A lone histidine sits among arginines, acidic residues and aliphatic side chains on a largely helical face of the target, RNA polymerase subunit sigma-24 from unclassified Acidobacteriota. None of these minibinders has been made or assayed; structures and binding outcomes alike are computed.

Target sequence: MRITDAELVKGCLAGDHGAWETIVRQYHQRIYNLAYRFTGRFDEAEDLTQEVFLKVYRTLTSFRPESGALVTWMVRVGRNHIIDHYRKFKTERTTTDSLEVEYEKAEENPARYVSPARALEQRELSERVHRALLRVSEDLREAVILRDLEEFTYEEIADMLKVPVGTVKSRINRGRAELAKLLRKENRELR

Starting binder: MSIKKLTKEELKKMTEDELDKAYARRLHFLLNGSGNPKFTLEDFIDLTDNMEEIKKEMRKRQQ

This is the structural model for those sequences.
Amino acid sequence: MRITDAELVKGCLAGDHGAWETIVRQYHQRIYNLAYRFTGRFDEAEDLTQEVFLKVYRTLTSFRPESGALVTWMVRVGRNHIIDHYRKFKTERTTTDSLEVEYEKAEENPARYVSPARALEQRELSERVHRALLRVSEDLREAVILRDLEEFTYEEIADMLKVPVGTVKSRINRGRAELAKLLRKENRELR
Amino acid sequence: MSIKKLTKEELKKMTEDELDKAYARRLHFLLNGSGNPKFTLEDFIDLTDNMEEIKKEMRKRQQ
């Protein structure tokens, strides 16, 4: 590991675009995955990801290396932004536009299909898992996402969510149980 | 298919940390496994059933 996070942050604060590009390249996929797992929509997740990185850029002076790892701080910034967005649009979810089903757009040519029938089947299975995840209650879903998909420790999650570790463990346990039930319902529909 | 179904006997031998990681790995694979052309509907069902079995074993240990 050649460049530390502290060095990257120092470079970014000094106006080094290369340092910023490195941070975005290293963390973009992780922030995108977080956004997608909360929204279930790839376009919304893309927009949120860009907004998170703009917020990270604008607030990077607030990061304190002695207080924790850069990744933990960035995910906290991203999580807070994504949850704020989700909660605003949850209030407005009665509008049909916010619930439109994502489908294959005619704007894409066949080159996007790697294996036509197989790729479609795989996408449908993945979408069922995401749909089940989105049906888990918000507090439990967040804990499962951070633990099982982003691989944070219980202590890191407790710090991010500002709750006791015991609460984190309880939410993960209940979230996993709820997800398992929802996936079983999806399996019966497929059979 | 690189993720194998764990048997109940295998689950009983695993530590809590190993069970925790096994659950997470399967969920991660389900969400990101769409690019594997050999992943079938039966694989999906087996994997999700296995996740439930892992959760059951973990709950037994929490009592």

The starting binder, which has no reliable modelled pose, is the first running best. Mutations are always in the binder, and the residues it contacts are the target's.

For binding to the target, leucine 30 to glutamine with asparagine 36 to tyrosine and phenylalanine 39 to aspartate is predicted to be detrimental. Two hydrophobic side chains, in helix 2 and the following loop, become polar, but neither design docks clearly enough for contacts to explain the loss.

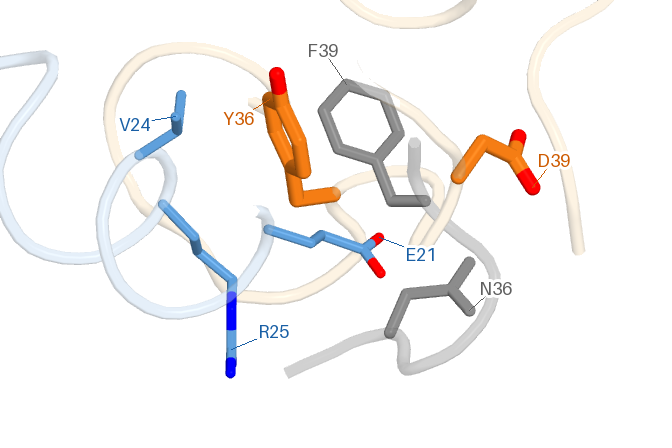
Phenylalanine 39 to aspartate and asparagine 36 to tyrosine, with the old binder laid onto the new pose, old side chains gray, new ones orange, and target Glu21, Val24 and Arg25 blue. Only one of the repeated predictions is pictured each time, with dashes for its possible hydrogen bonds; only those that persist from model to model count as bonds in the text.

If leucine 41 to phenylalanine and phenylalanine 44 to leucine are made, predicted binding is poorer. The swap moves an aromatic ring one turn along helix 3, and the pose remains uncertain.

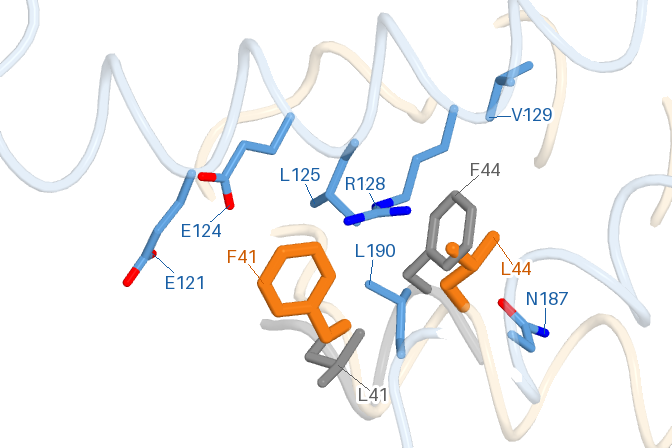
Leucine 41 to phenylalanine and phenylalanine 44 to leucine, near target Leu125 and Leu190.

With leucine 30 to phenylalanine and phenylalanine 39 to asparagine, binding is expected to decrease relative to the running best. Helix 2 gains a ring and the loop loses one, again without dependable contacts to interpret.

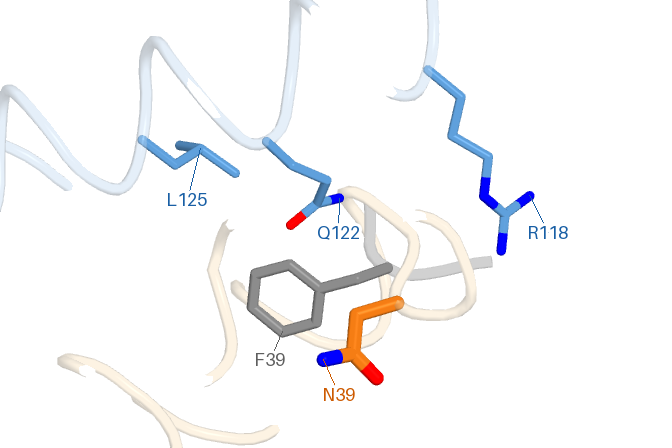
Phenylalanine 39 to asparagine, near target Arg118, Gln122 and Leu125.

Predicted binding after leucine 41 to phenylalanine and phenylalanine 44 to tyrosine: about unchanged. Only position 44 differs from the second trial, suggesting that a ring suits it better than leucine, although the pose is unsettled.

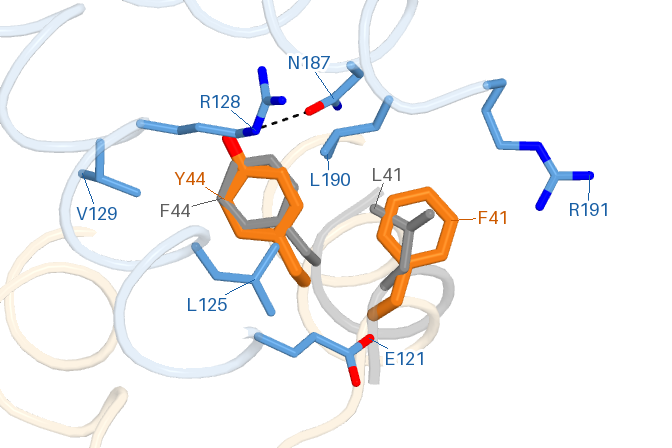
Leucine 41 to phenylalanine and phenylalanine 44 to tyrosine, near target Leu125 and Arg128.

What happens to predicted binding with alanine 24 to serine and leucine 31 to tyrosine is that it rises sharply. A definite pose appears, with helix 2 against the target. Binder Ser24 hydrogen-bonds to Asp148 and Arg176, while binder Tyr31 lies against Arg37, Val129, His130 and Leu149 and hydrogen-bonds to His130. A small hydroxyl plausibly suits the charged pair, and a broad ring the partly hydrophobic patch, but their contributions cannot be separated. This becomes the running best.

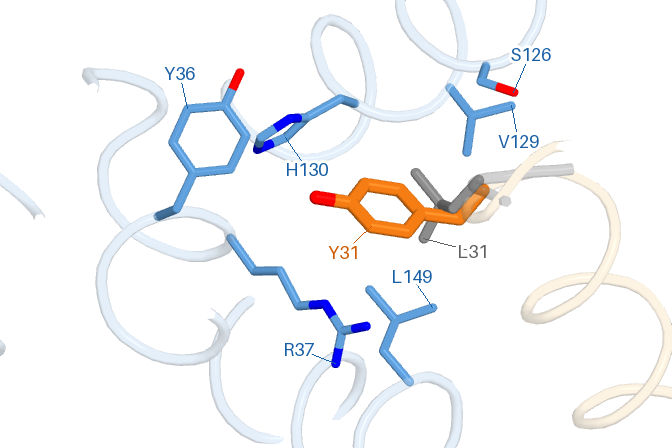
Leucine 31 to tyrosine, near target Arg37, Val129, His130 and Leu149.

Serine 24 to aspartate with histidine 28 to tyrosine and asparagine 32 to serine is predicted to be highly detrimental. The old residues all form hydrogen bonds, binder His28 to Glu151 and binder Asn32 to Arg37 among them, and the variant has no reliable pose. Repulsion between the new aspartate and target Asp148 may contribute.

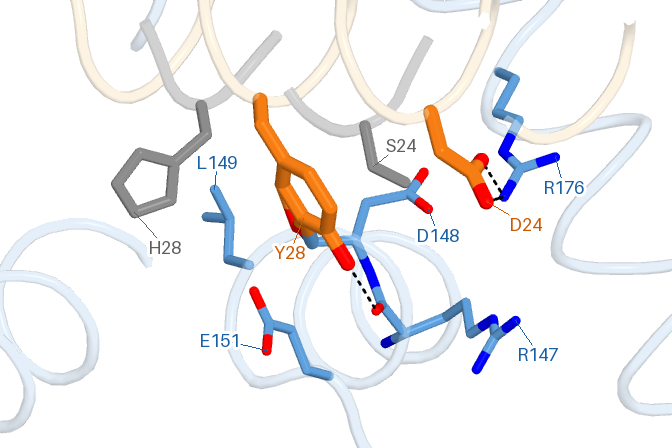
Serine 24 to aspartate and histidine 28 to tyrosine, near target Asp148, Glu151 and Arg176.

If glycine 35 to asparagine and proline 37 to tyrosine are made, modelled binding is far poorer. Neither new residue holds a contact, and the bonds from binder Pro37's backbone to Arg118 and from binder Tyr31 to His130 disappear. The turn out of helix 2 may depend on proline's rigidity.

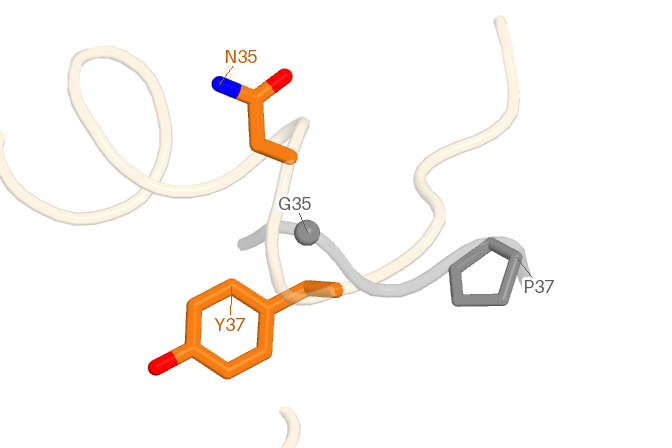
Glycine 35 to asparagine and proline 37 to tyrosine, with the old binder laid onto the new pose and no target residue close enough to draw.

With leucine 27 to phenylalanine and histidine 28 to valine, binding is expected to decrease. In helix 2, the new ring adds Val144 and Leu149 to leucine's contacts with Asp148 and Leu179. Valine keeps Leu149 but cannot hydrogen-bond to Glu151, a loss that may outweigh the extra packing in this background.

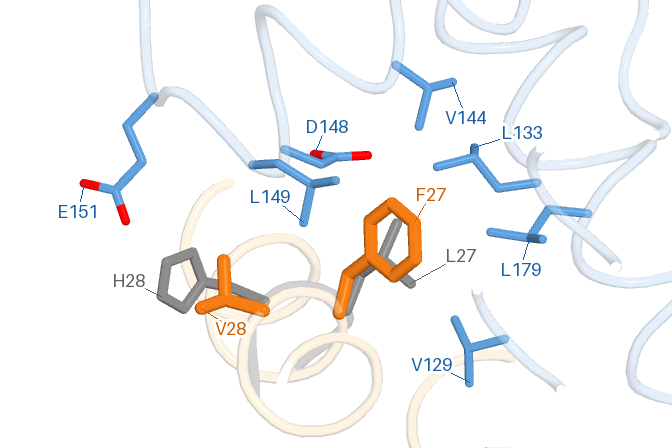
Leucine 27 to phenylalanine and histidine 28 to valine, near target Val144, Leu149 and Glu151.

Predicted binding after leucine 30 to methionine and lysine 38 to serine: reduced. Binder position 30 trades a backbone hydrogen bond to Ser126 for contact with Val129, and loop position 38 remains peripheral. With contacts both gained and lost elsewhere, the cause is unclear.

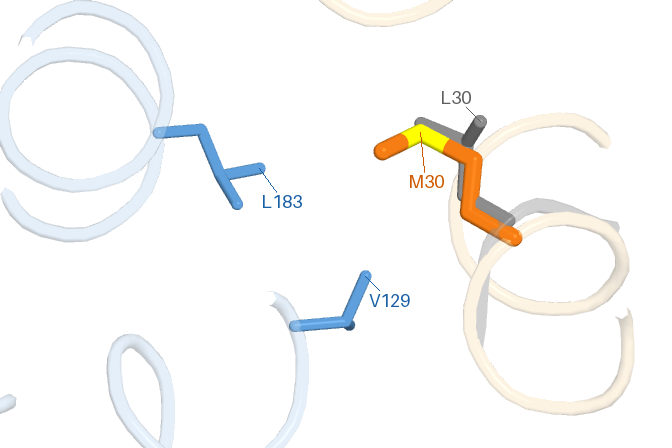
Leucine 30 to methionine, near target Val129 and Leu183.

With tyrosine 23 to tryptophan and glycine 35 to leucine, predicted binding goes up. Tyrosine rests only on target Arg176, whereas the larger indole also covers Leu179 and Ala180. At the end of helix 2, binder Leu35 merely grazes Gln122, Ser126 and His130. Added burial may offset binder Asp20's lost bonds to Arg147 and Tyr154. Both mutations join the running best.

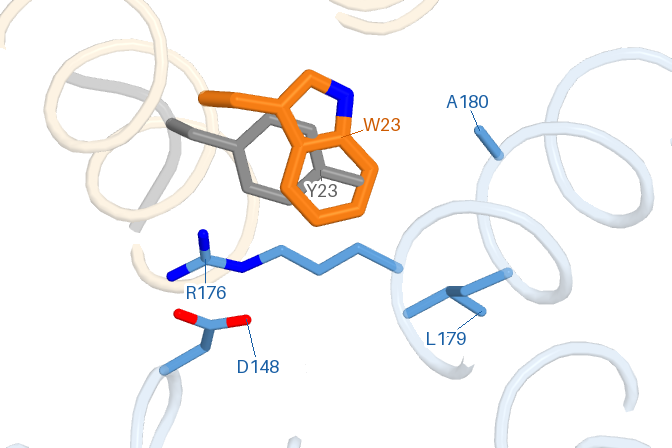
Tyrosine 23 to tryptophan, near target Arg176, Leu179 and Ala180.

For binding, arginine 25 to glutamate with glutamate 42 to aspartate and glutamate 52 to methionine is predicted to be neutral. The first two positions make no lasting contact. Methionine still leans on target Arg184 but forfeits the salt bridge, perhaps balanced by binder Asp20 regaining its bonds. The running best stands.

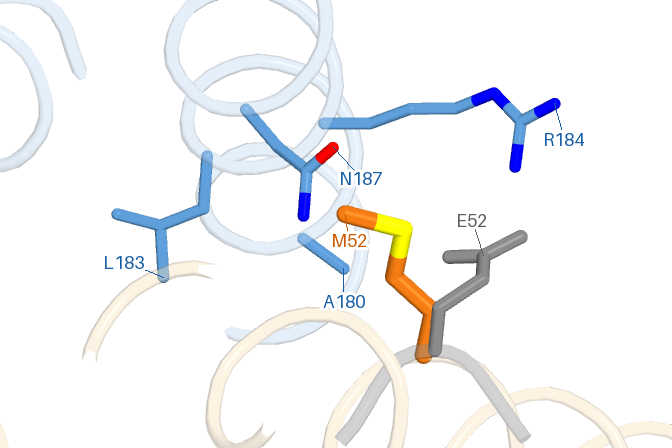
Glutamate 52 to methionine, near target Ala180 and Arg184.

If lysine 38 to tyrosine, leucine 41 to asparagine and glutamate 52 to isoleucine are made, computed binding is comparable. Removing lysine relieves a like-charge approach to target Arg112, but binder position 41 loses Glu121 and position 52 loses its salt bridge. These effects may cancel, and nothing is kept.

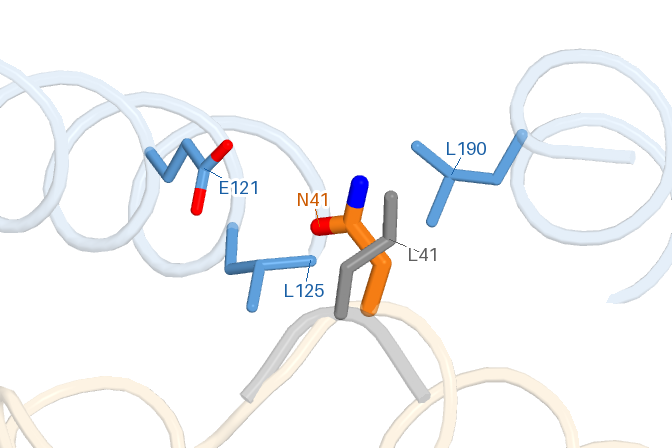
Leucine 41 to asparagine, near target Glu121, Leu125 and Leu190.

With leucine 27 to phenylalanine and serine 34 to valine, binding is expected to stay level with the running best. The ring exchanges target Asp148 for Leu183, and valine adds Leu125 and Ser126. The extra hydrophobic contact brings no evident benefit, and neither mutation is kept.

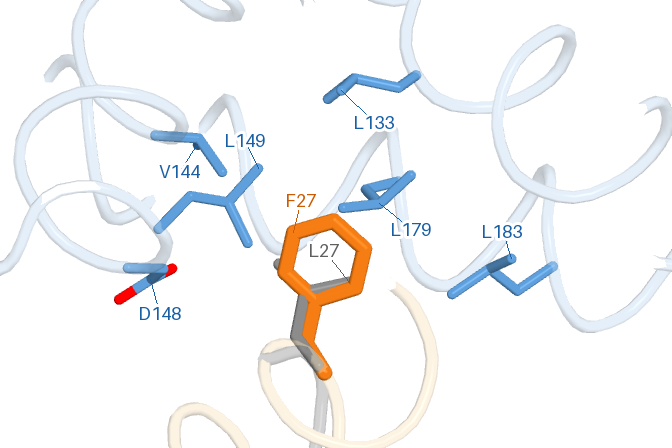
Leucine 27 to phenylalanine, near target Leu149, Leu179 and Leu183.

Predicted binding after leucine 30 to asparagine and phenylalanine 44 to leucine: greatly reduced. Beforehand, binder Leu30 touches Val129 and Leu183, and binder Phe44 sits among Leu125, Val129, Glu186 and Leu190. The variant has no dependable pose, plausibly because a polar residue and a smaller one cover this hydrophobic surface poorly.

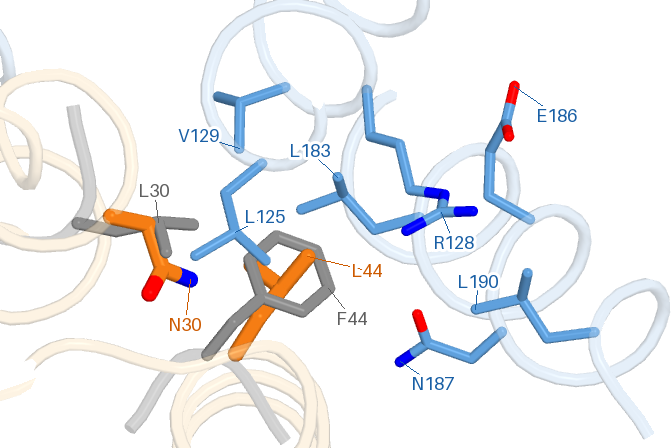
Leucine 30 to asparagine and phenylalanine 44 to leucine, near target Leu125, Val129 and Leu183.

With phenylalanine 29 to glutamate and lysine 55 to glutamine, modelled binding stays put. Binder position 29 has no stable contact either way, and position 55 in helix 3 simply shifts from Arg176 to Ala177 while keeping Ala180. The running best is unchanged.

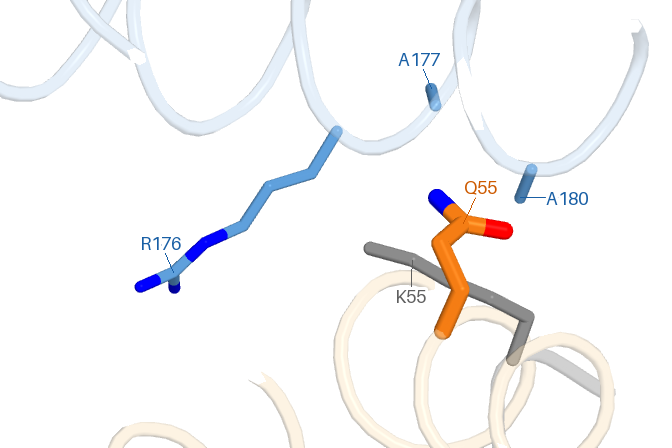
Lysine 55 to glutamine, near target Arg176, Ala177 and Ala180.

For binding, leucine 27 to phenylalanine with histidine 28 to valine and lysine 55 to glutamine is predicted to be beneficial. Binder Phe27 leaves Asp148 for a wholly hydrophobic group: Val129, Leu133, Leu149 and Leu179. Valine again gives up the Glu151 bond, but glutamine hydrogen-bonds to target Asn173's side chain and backbone and removes a positive charge beside Arg176. All three enter the running best. Each has appeared earlier without a gain, so the benefit probably depends on their combination or on binder Trp23 and Leu35 being present.

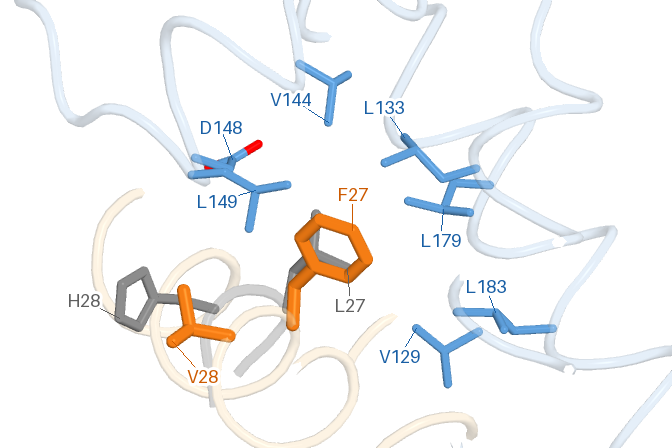
Leucine 27 to phenylalanine and histidine 28 to valine, near target Val129, Leu133 and Leu149.

If valine 28 to serine, isoleucine 45 to glutamine and lysine 56 to arginine are made, predicted binding is poorer. Binder position 28 stays marginal, 45 still bonds to Asn187, and 56 leaves the like-charged Arg184. The cost may be indirect, since binder Phe27 loses Val129 and binder Tyr31 loses backbone hydrogen bonds to Ser126 and His130.

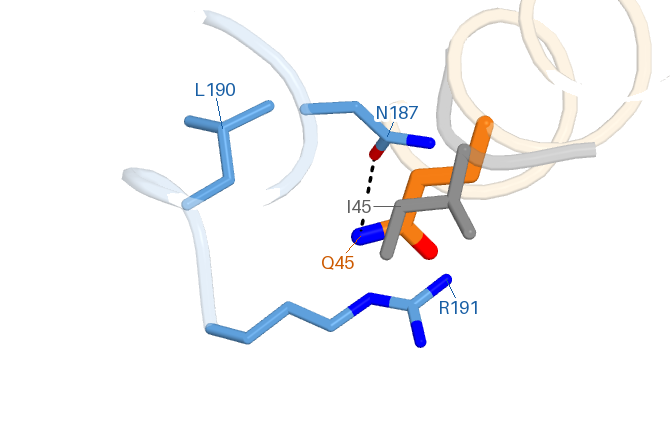
Isoleucine 45 to glutamine, near target Asn187, Leu190 and Arg191.

With tyrosine 31 to leucine and proline 37 to serine, binding is expected to fall far below the running best. Leucine retains target Val129 and Leu149 but loses His130 and Ser126. Serine keeps the backbone bond to Arg118 but loses Arg112 and Gln122, and nearby binder residues release Glu102 and Tyr103. A smaller side chain and a looser loop may both contribute.

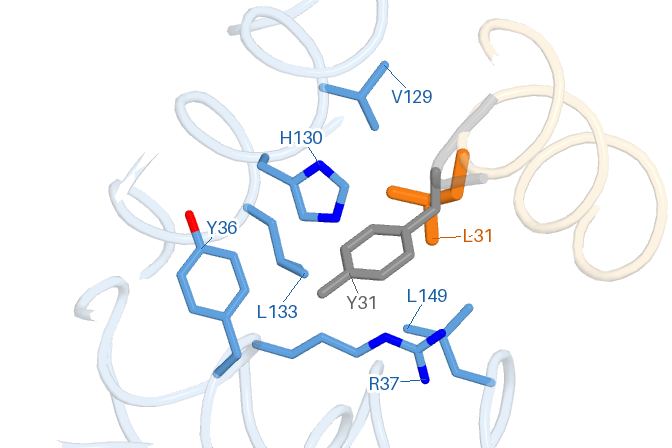
Tyrosine 31 to leucine, near target Val129, His130 and Leu149.

The overall best comes from the sixteenth trial: MSIKKLTKEELKKMTEDELDKAWSRRFVFLYNGSLNPKFTLEDFIDLTDNMEEIQKEMRKRQQ

It carries Trp23, Ser24, Phe27, Val28, Tyr31, Leu35 and Gln55, has a confidently modelled interface, and is predicted to bind far better than the start.

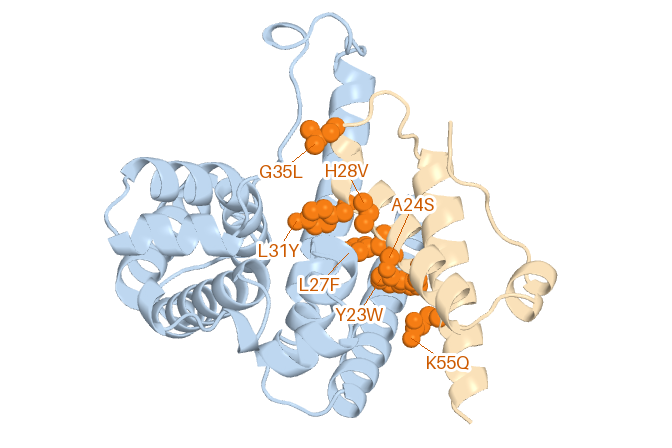
The final complex, with the target pale blue, the binder pale orange and side chains that differ from the start as orange spheres.

The predictions favor a hydrophobic centre with polar edges. On binder helix 2, that means tryptophan at 23 over target Arg176 and Leu179, leucine or (in a suitable background) phenylalanine at 27, leucine at 30, and tyrosine at 31 against target Val129 and His130. Helix 3 does best with an aromatic residue at 44, facing target Leu125 and Leu190. Around these, binder Ser24 bonds to Asp148 and Arg176, binder Asp20 pairs with Arg147 and Arg176, binder Gln55 reaches Asn173, and binder Pro37 presents loop backbone to Arg118 and Gln122.

Binder positions 25, 29, 42 and 52 appear tolerant. The predictions disfavor combinations that put an acid at 24, make 30 polar, shrink the rings at 31 or 44, or replace the proline at 37. Because the mutations come in groups, most of these single-position preferences remain inferences.